Reading the interface of a minibinder against a DUF4864 protein

The binder covers a largely hydrophobic surface on a DUF4864 domain-containing protein from Alphaproteobacteria. The surface comprises a face of strands, a neighboring helical patch and a loop bearing an aspartate.

Target sequence: MRRTLIGLWLLLALGWAGAAARAAEPPDAADSAAIRTVIDSQIAAFRRDDGAAAFAHAAPAIQQMFGTVDQFMAMVRGGYQPVYRPQAYRFGDISLVGDLIVQKVHIVGPDGRAVTAFYTMEKQPDGTWRIAGCALGAPEEQSA

Starting binder, 65 residues: MTMEEFYEEMMEELEGEDPELIAEFQEIFEFFKNIFEEAGEGNEIPMRFPMKLMRHRFRKKMAAQ

Modelled complex:
């Protein structure tokens, strides 16, 4: 006649172990290199006005959202001048936000102003990478 | 549509869903909100695009239940 009360106390004990929030794992070195290659390739496609090549780097949801290469390119030209015609850029850190993989890119835009581009990257079922979004924000503070 | 109206709309759609899914939405929403707030005055970045992306992502996740 033994009652196992240990199970209730073990459940309470596990509460402070902190279920480490299961963030998606950071990309490894090969995936990080592939991510940068995709971003480099899209910027190169923008520079030569190759809309089809630039659009091909977009994730399927982005392609469906814009529907056509011309609509995608119009959005980029109209709202994303720093990535359409960068004077200079360099890759920053990769971070995780929830399960989003975000590659920072520090850009000097065509007007000489610095911005940070936050590329949301999506790994495809075939193992290749595509751009699922890009948000433009303020330049990073250099004190860090 | 404002970021606040979008947030309320999505929280209503996520009502009753897995708490981890709701927390993920809130984390991603705060990420984009901070980007746009830090972009500041005189550099208004269109919010429609991140909102459409978040809506698509979370509706897809809810449908996968």
């Amino acid at each position: 006649m033994r009652r196992t009360l240990i199970g209730l106390w073990l459940l309470l004990a596990l509460g402070w172990a902190g279920a480490a929030a299961r963030a998606a794992e950071p990309p490894d070195a090969a995936d990080s290199a592939a991510i940068r290659t995709v971003i480099d390739s899209q910027i190169a496609a923008f520079r030569r006005d190759d809309g089809a090549a630039a659009f091909a780097h977009a994730a399927p949801a982005i392609q469906q959202m814009f529907g056509t290469v011309d609509q995608f390119m119009a959005m980029v030209r109209g709202g994303y001048q720093p990535v359409y015609r960068p004077q200079a850029y360099r890759f920053g850190d990769i971070s995780l936000v929830g399960d989003l993989i975000v590659q920072k890119v520090h850009i000097v835009g065509p007007d000489g102003r610095a911005v940070t581009a936050f590329y949301t990257m999506e790994k495809q079922p075939d193992g290749t990478w595509r751009i699922a979004g890009c948000a433009l924000g303020a330049p990073e503070e250099q004190s860090a | 549509m404002t970021m606040e109206e979008f947030y309320e709309e999505m929280m209503e759609e996520l009502e009753g869903e897995d708490p981890e899914l709701i927390a993920e939405f809130q984390e991603i929403f705060e990420f984009f909100k901070n980007i746009f707030e830090e972009a500041g005055e005189g550099n208004e970045i269109p919010m429609r695009f991140p909102m459409k992306l978040m809506r698509h992502r979370f509706r897809k996740k809810m449908a996968a239940q």

All structures and binding outcomes here are computed, and none is measured. Binder helix 2 lies across the target's strands, while helix 3 reaches its helical patch. Replacements are always in the binder, and the residues they contact are the target's. Each design modifies the reference, the best binder so far.

Design 1 makes F31→D and I35→L in helix 2. F31 rests on the target's V97, V102 and F118, and I35 on F118 and A135. Would this hurt the predicted grip?

Result: Yes, severely. No reliable pose emerges. Burying a charge among hydrophobic residues is a likely cause, though the replacements are not separated.

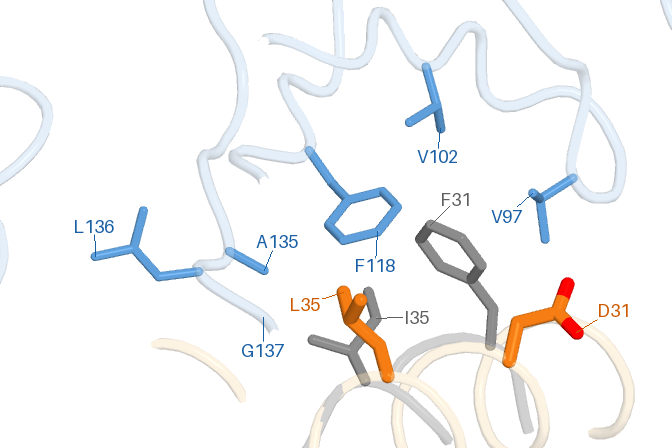
F31→D and I35→L near target V97, V102, F118 and A135, with old side chains gray, new ones orange and target residues blue. Each close-up shows one of several predicted models, with close polar atoms joined by dashes; the description keeps to bonds found in a majority of the models.

Design 2 makes P46→S in helix 3, where the proline has no stable contact. Is the target bound more or less avidly?

Result: Apparently neither; predicted binding looks unchanged. The pose shifts and serine grazes the target's Y80. The reference keeps proline.

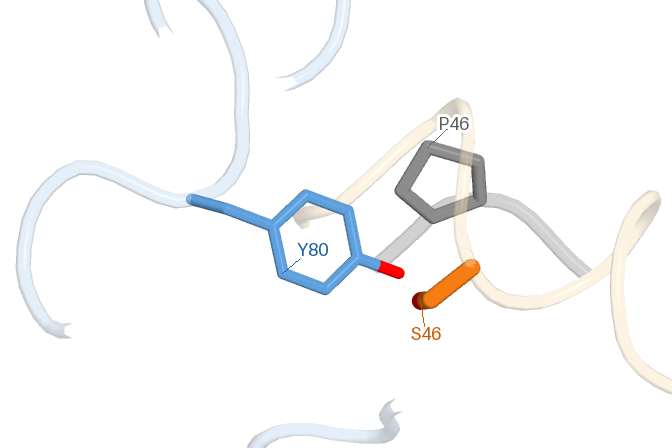
P46→S near target Y80.

Design 3 makes L53→V in helix 3. The leucine brushes the target's I62, M65, A132 and G133. Does predicted binding go up, go down or stay flat?

Result: Up, and V53 enters the reference. Valine brushes the same residues except G133. A shorter side chain may fit more comfortably, but the contacts do not explain the gain.

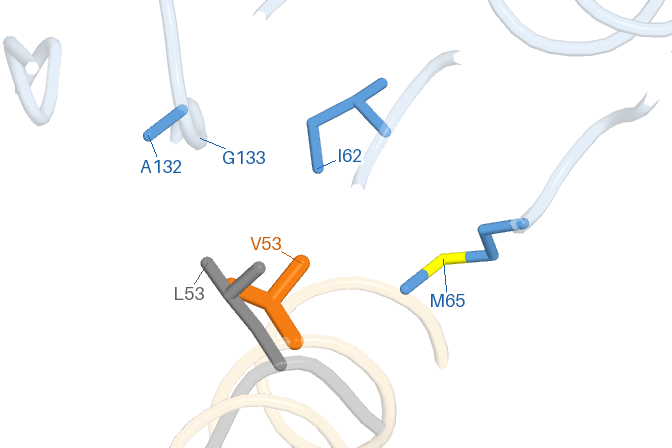
L53→V beside target I62, M65, A132 and G133.

Design 4 makes E24→H in helix 2. E24 lies against the target's D99 and hydrogen-bonds to its backbone, despite their like charges. Which is predicted to bind more tightly, variant or reference?

Result: The reference. Histidine settles against G98, the pose shifts, and binder I45 leaves L136. The lost hydrogen bond may matter more than the relief from repulsion.

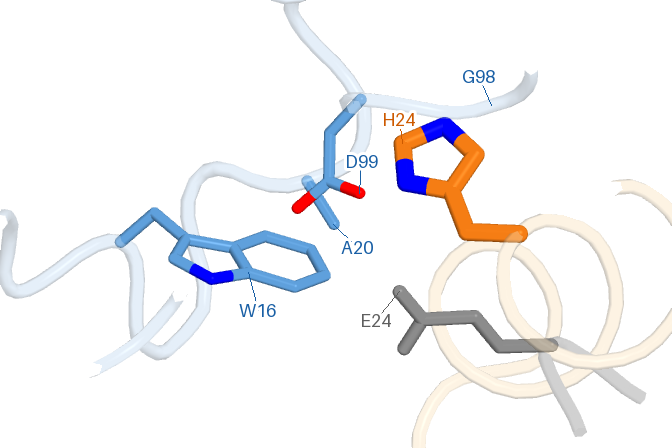
E24→H near target G98 and D99.

Design 5 makes I35→M, where isoleucine sits against the target's F118. Does predicted binding survive intact?

Result: No, it weakens sharply. Methionine touches A135 and G137 as well as F118, but binder F31 loses V102. The longer chain may disturb its neighbor's fit, so extra contact need not help.

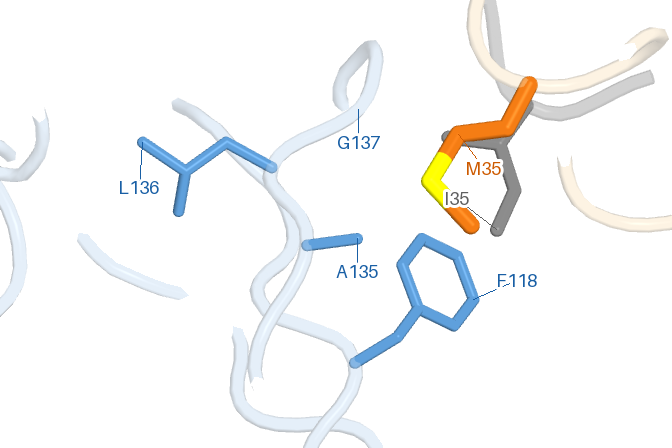
I35→M beside target F118, A135 and G137.

Design 6 makes F31→L, replacing the ring that covers the target's V97, V102 and F118. Would this loosen the modelled grip?

Result: Yes, greatly, leaving no dependable pose. Leucine is hydrophobic too, so the site probably needs the size or flat shape of the ring.

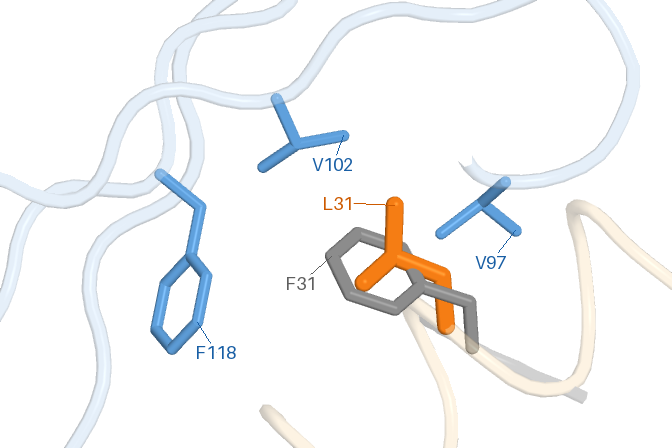
F31→L near target V97, V102 and F118.

Design 7 makes E20→R, F31→I and E41→L. E20, in helix 2, forms a salt bridge with the target's R22; F31 covers V97, V102 and F118; loop residue E41 has no lasting contact. Is binding expected to be more or less avid?

Result: Far less avid, with no trustworthy pose. Losing the ring could suffice, judging by design 6, but arginine may also repel R22.

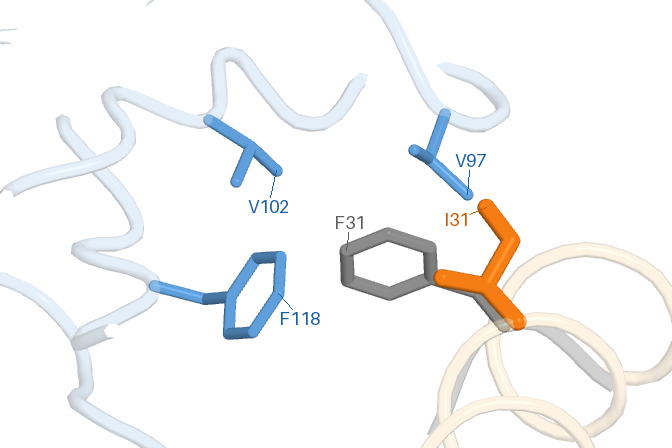
F31→I near target V97, V102 and F118.

Design 8 makes E20→Y, I35→M and A39→L, all in helix 2. E20 pairs with the target's R22, I35 meets F118, and A39 skims A138. Up, down or flat for predicted binding?

Result: Far down, and the binder's placement is uncertain. I35→M is already costly alone, so this says little about the other replacements.

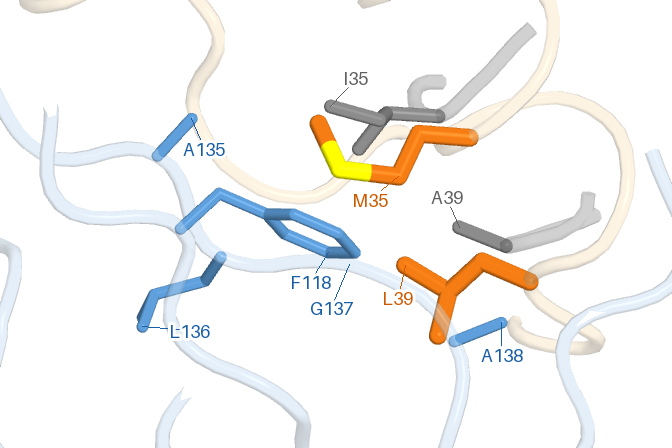
I35→M and A39→L near target F118, A135 and A138.

Design 9 makes E24→V and E44→I. E24 hydrogen-bonds to the target's D99 backbone, while E44, in helix 3, has no consistent partner. Does the variant or the reference bind more tightly in the prediction?

Result: The reference, by far; the variant finds no convincing pose. Valine's side chain cannot hydrogen-bond, which fits design 4, though E44→I may contribute.

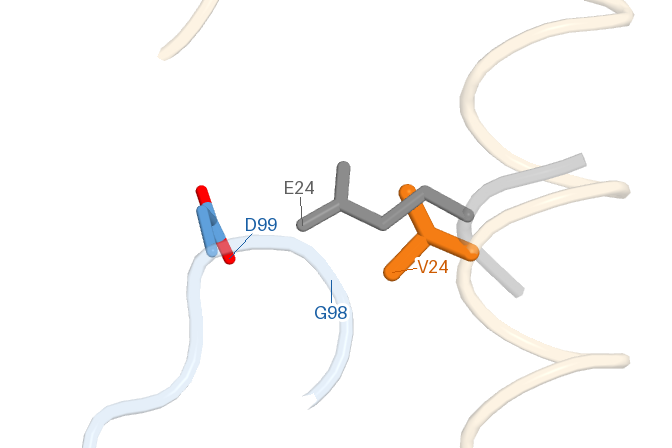
E24→V near target G98 and D99.

Design 10 makes I28→M and V53→A. I28, in helix 2, leans on the target's V97 and L100, and V53 lightly meets I62, M65 and A132. Does computed binding come through intact?

Result: No, it falls steeply, without a credible pose. Both sites lose a compact branched side chain, and either loss could spoil the fit.

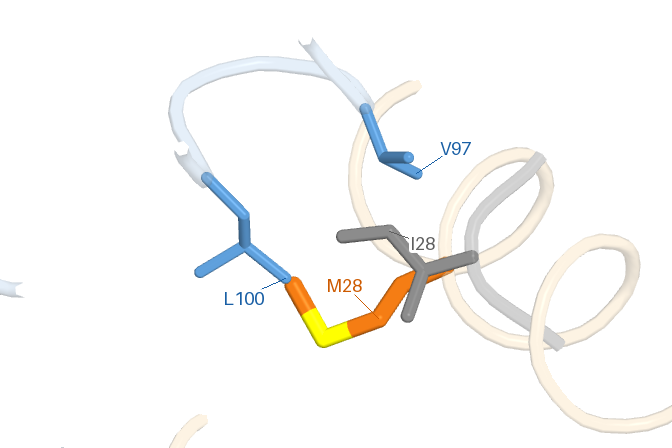
I28→M near target V97 and L100.

Design 11 makes E27→D in helix 2, with F49→Y and K52→A in helix 3. E27 touches the target's V97 and hydrogen-bonds to the G98 backbone. F49 contacts I62, M65 and F66, and K52 meets M65. Would predicted binding suffer?

Result: No, it should hold steady, and the reference stays. Aspartate only grazes V97, tyrosine rests on F66 and M75, and alanine still meets M65. These positions seem tolerant, unless their effects cancel.

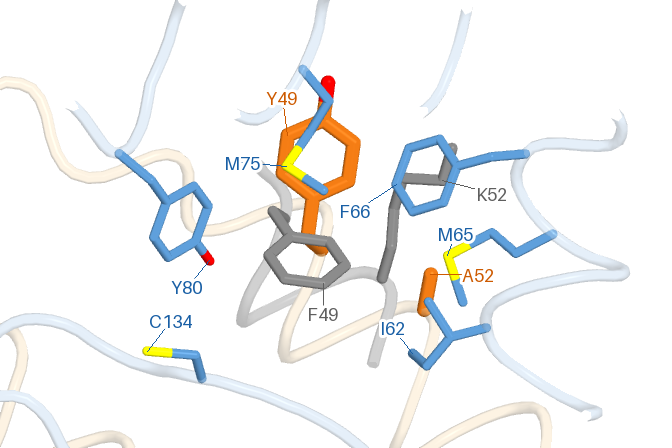
F49→Y and K52→A near target M65, F66 and M75.

Design 12 makes F32→Y and P46→S. F32, in helix 2, lies on the target's L100 and A135, and P46 skims G79. More or less avid binding, by prediction?

Result: Much more avid, and both replacements join the reference. Tyrosine keeps A135 and hydrogen-bonds to T120. S46 rests on Y80 and bonds to it through the backbone. Binder F36, A39 and N43 gain A135, G137 and G79, respectively. The tyrosine hydroxyl is an appealing explanation, since P46→S alone is neutral in design 2, but the pair may cooperate.

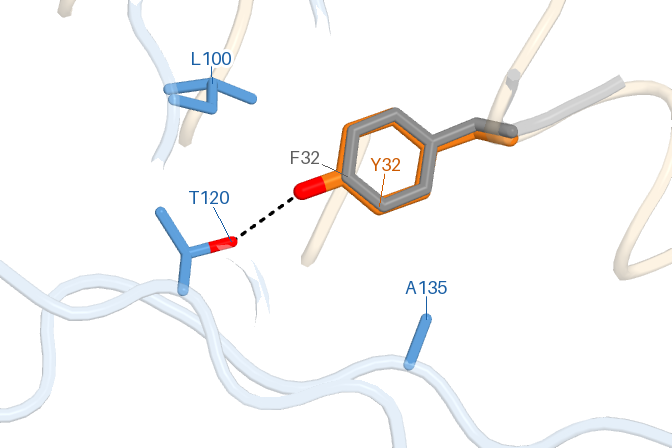
F32→Y beside target L100, T120 and A135.

Design 13 makes E24→A and F49→S. E24 now simply sits near the target's like-charged D99, while F49 nestles among I62, M65, F66, M75, Y80 and G133. Is predicted binding up, down or flat?

Result: Sharply down. Alanine just brushes G98 and D99, and serine M65 and F66. The pose shifts, and binder I45 loses M75 and G78. Emptying the hydrophobic patch probably costs dearly, though E24→A may share the blame.

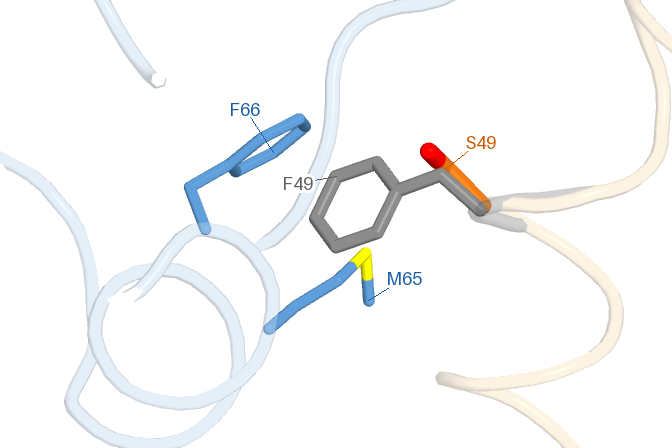
F49→S near target M65 and F66.

Design 14 makes K33→Y and S46→P. K33, in helix 2, has no regular contact; S46 rests on the target's Y80 and shares a backbone hydrogen bond with it. Which should bind more tightly in the model, variant or reference?

Result: The reference, by a wide margin. Y33 finds no steady partner. Proline keeps the hydrogen bond but loses the packing, and binder F36, N43 and I45 lose A135, G79 and M75. Serine may matter once Y32 is present, although K33→Y clouds that inference.

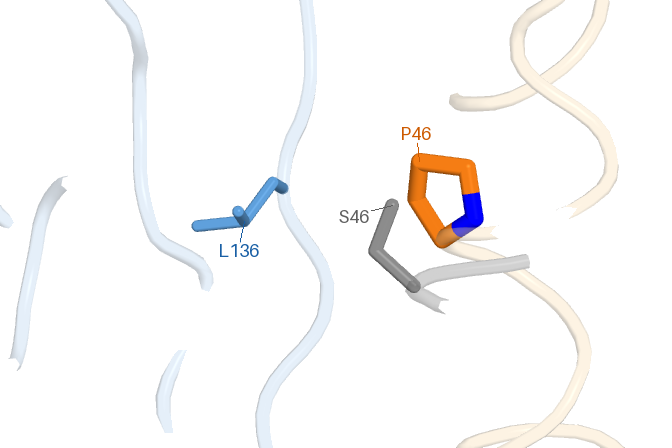
S46→P near target L136.

Design 15 makes F29→Y, E41→P and P50→T. Neither F29, in helix 2, nor loop residue E41 has a stable contact; P50, in helix 3, sits on the target's A135. Does predicted binding remain intact?

Result: Yes, and it improves, so all three are carried forward. Y29 and P41 still lack steady partners, and threonine grazes C134 and A135. Binder S46 trades its hydrogen bond with Y80 for one to the L136 backbone, while Y32 gains L100 and V53 gains M65. The helices may settle better, but no single replacement can be credited.

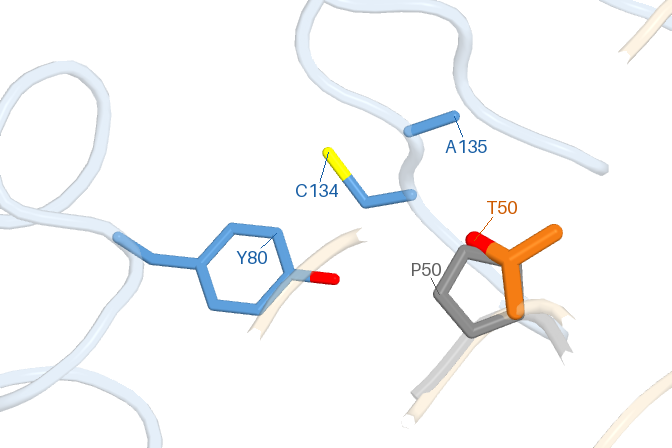
P50→T beside target Y80, C134 and A135.

Design 16 makes F49→L, K52→M and V53→L. F49 contacts the target's I62, F66, M75 and Y80; K52 brushes M65, and V53 rests on it. Would these weaken the predicted hold?

Result: No, it looks about the same, and the reference stands. L49 keeps F66, M75 and Y80, M52 meets M65, and L53 covers I62 and M65. Larger neighbors may make up for the smaller residue at 49.

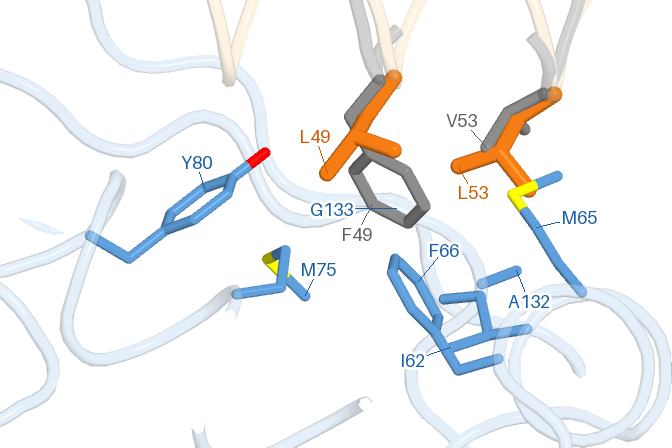
F49→L and V53→L near target I62, M65, F66, M75 and Y80.

Design 17 makes N43→F and F49→W. Loop residue N43 skims the target's L136, and F49 lies among I62, F66, M75 and Y80. Is modelled binding more or less avid?

Result: Apparently neither, so the reference is unchanged. F43 reaches V115 and L136, and tryptophan covers M65, F66 and M75, while binder I45 loses M75. The added bulk seems to redistribute contact without benefit.

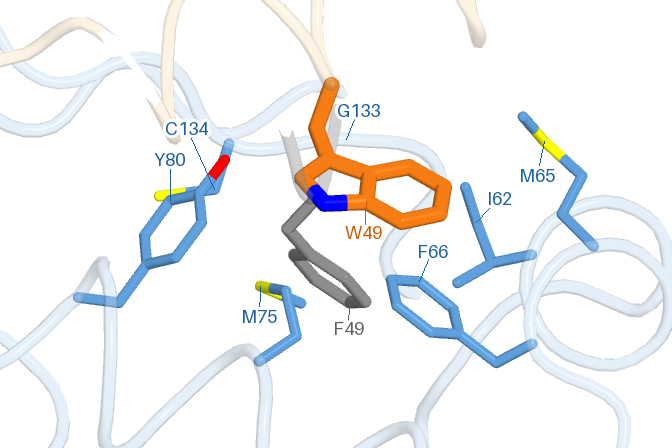
F49→W near target M65, F66 and M75.

Design 15 is the best overall, with a confidently modelled interface and far better predicted binding than the start. It carries F29→Y, F32→Y, E41→P, P46→S, P50→T and L53→V.

Final binder: MTMEEFYEEMMEELEGEDPELIAEFQEIYEFYKNIFEEAGPGNEISMRFTMKVMRHRFRKKMAAQ

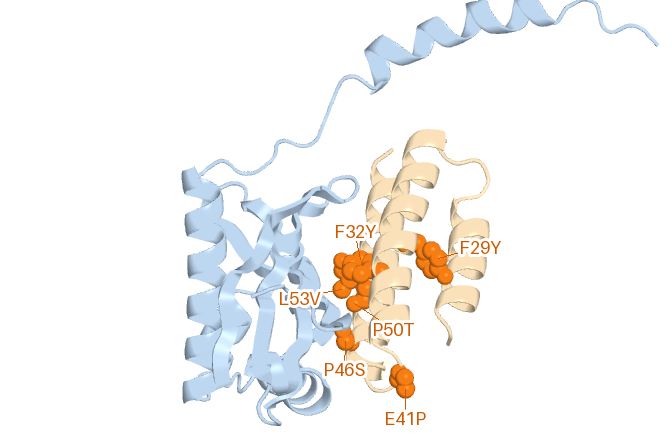
The final complex, with the target pale blue, the binder pale orange and side chains that differ from the start as orange spheres.

On the target's strands, the predictions favor a close hydrophobic fit from binder helix 2: phenylalanine at 31 over V97, V102 and F118, and isoleucine at 35 against F118. Isoleucine at 28 also seems worth keeping. They favor tyrosine at 32, bonding to T120, together with serine at 46, near Y80 and L136.

The target's helical patch looks more forgiving. Binder position 49 appears to need a sizable hydrophobic or aromatic side chain, and valine suits 53. At the target's D99, the predictions favor keeping binder E24 for its backbone hydrogen bond. Binder R57 and K61 form salt bridges there too, though neither is varied.

The predictions argue against losing the ring at 31, placing methionine at 35 or replacing E24. Less certainly, they argue against a small polar residue at 49, and against restoring proline at 46 once Y32 is present.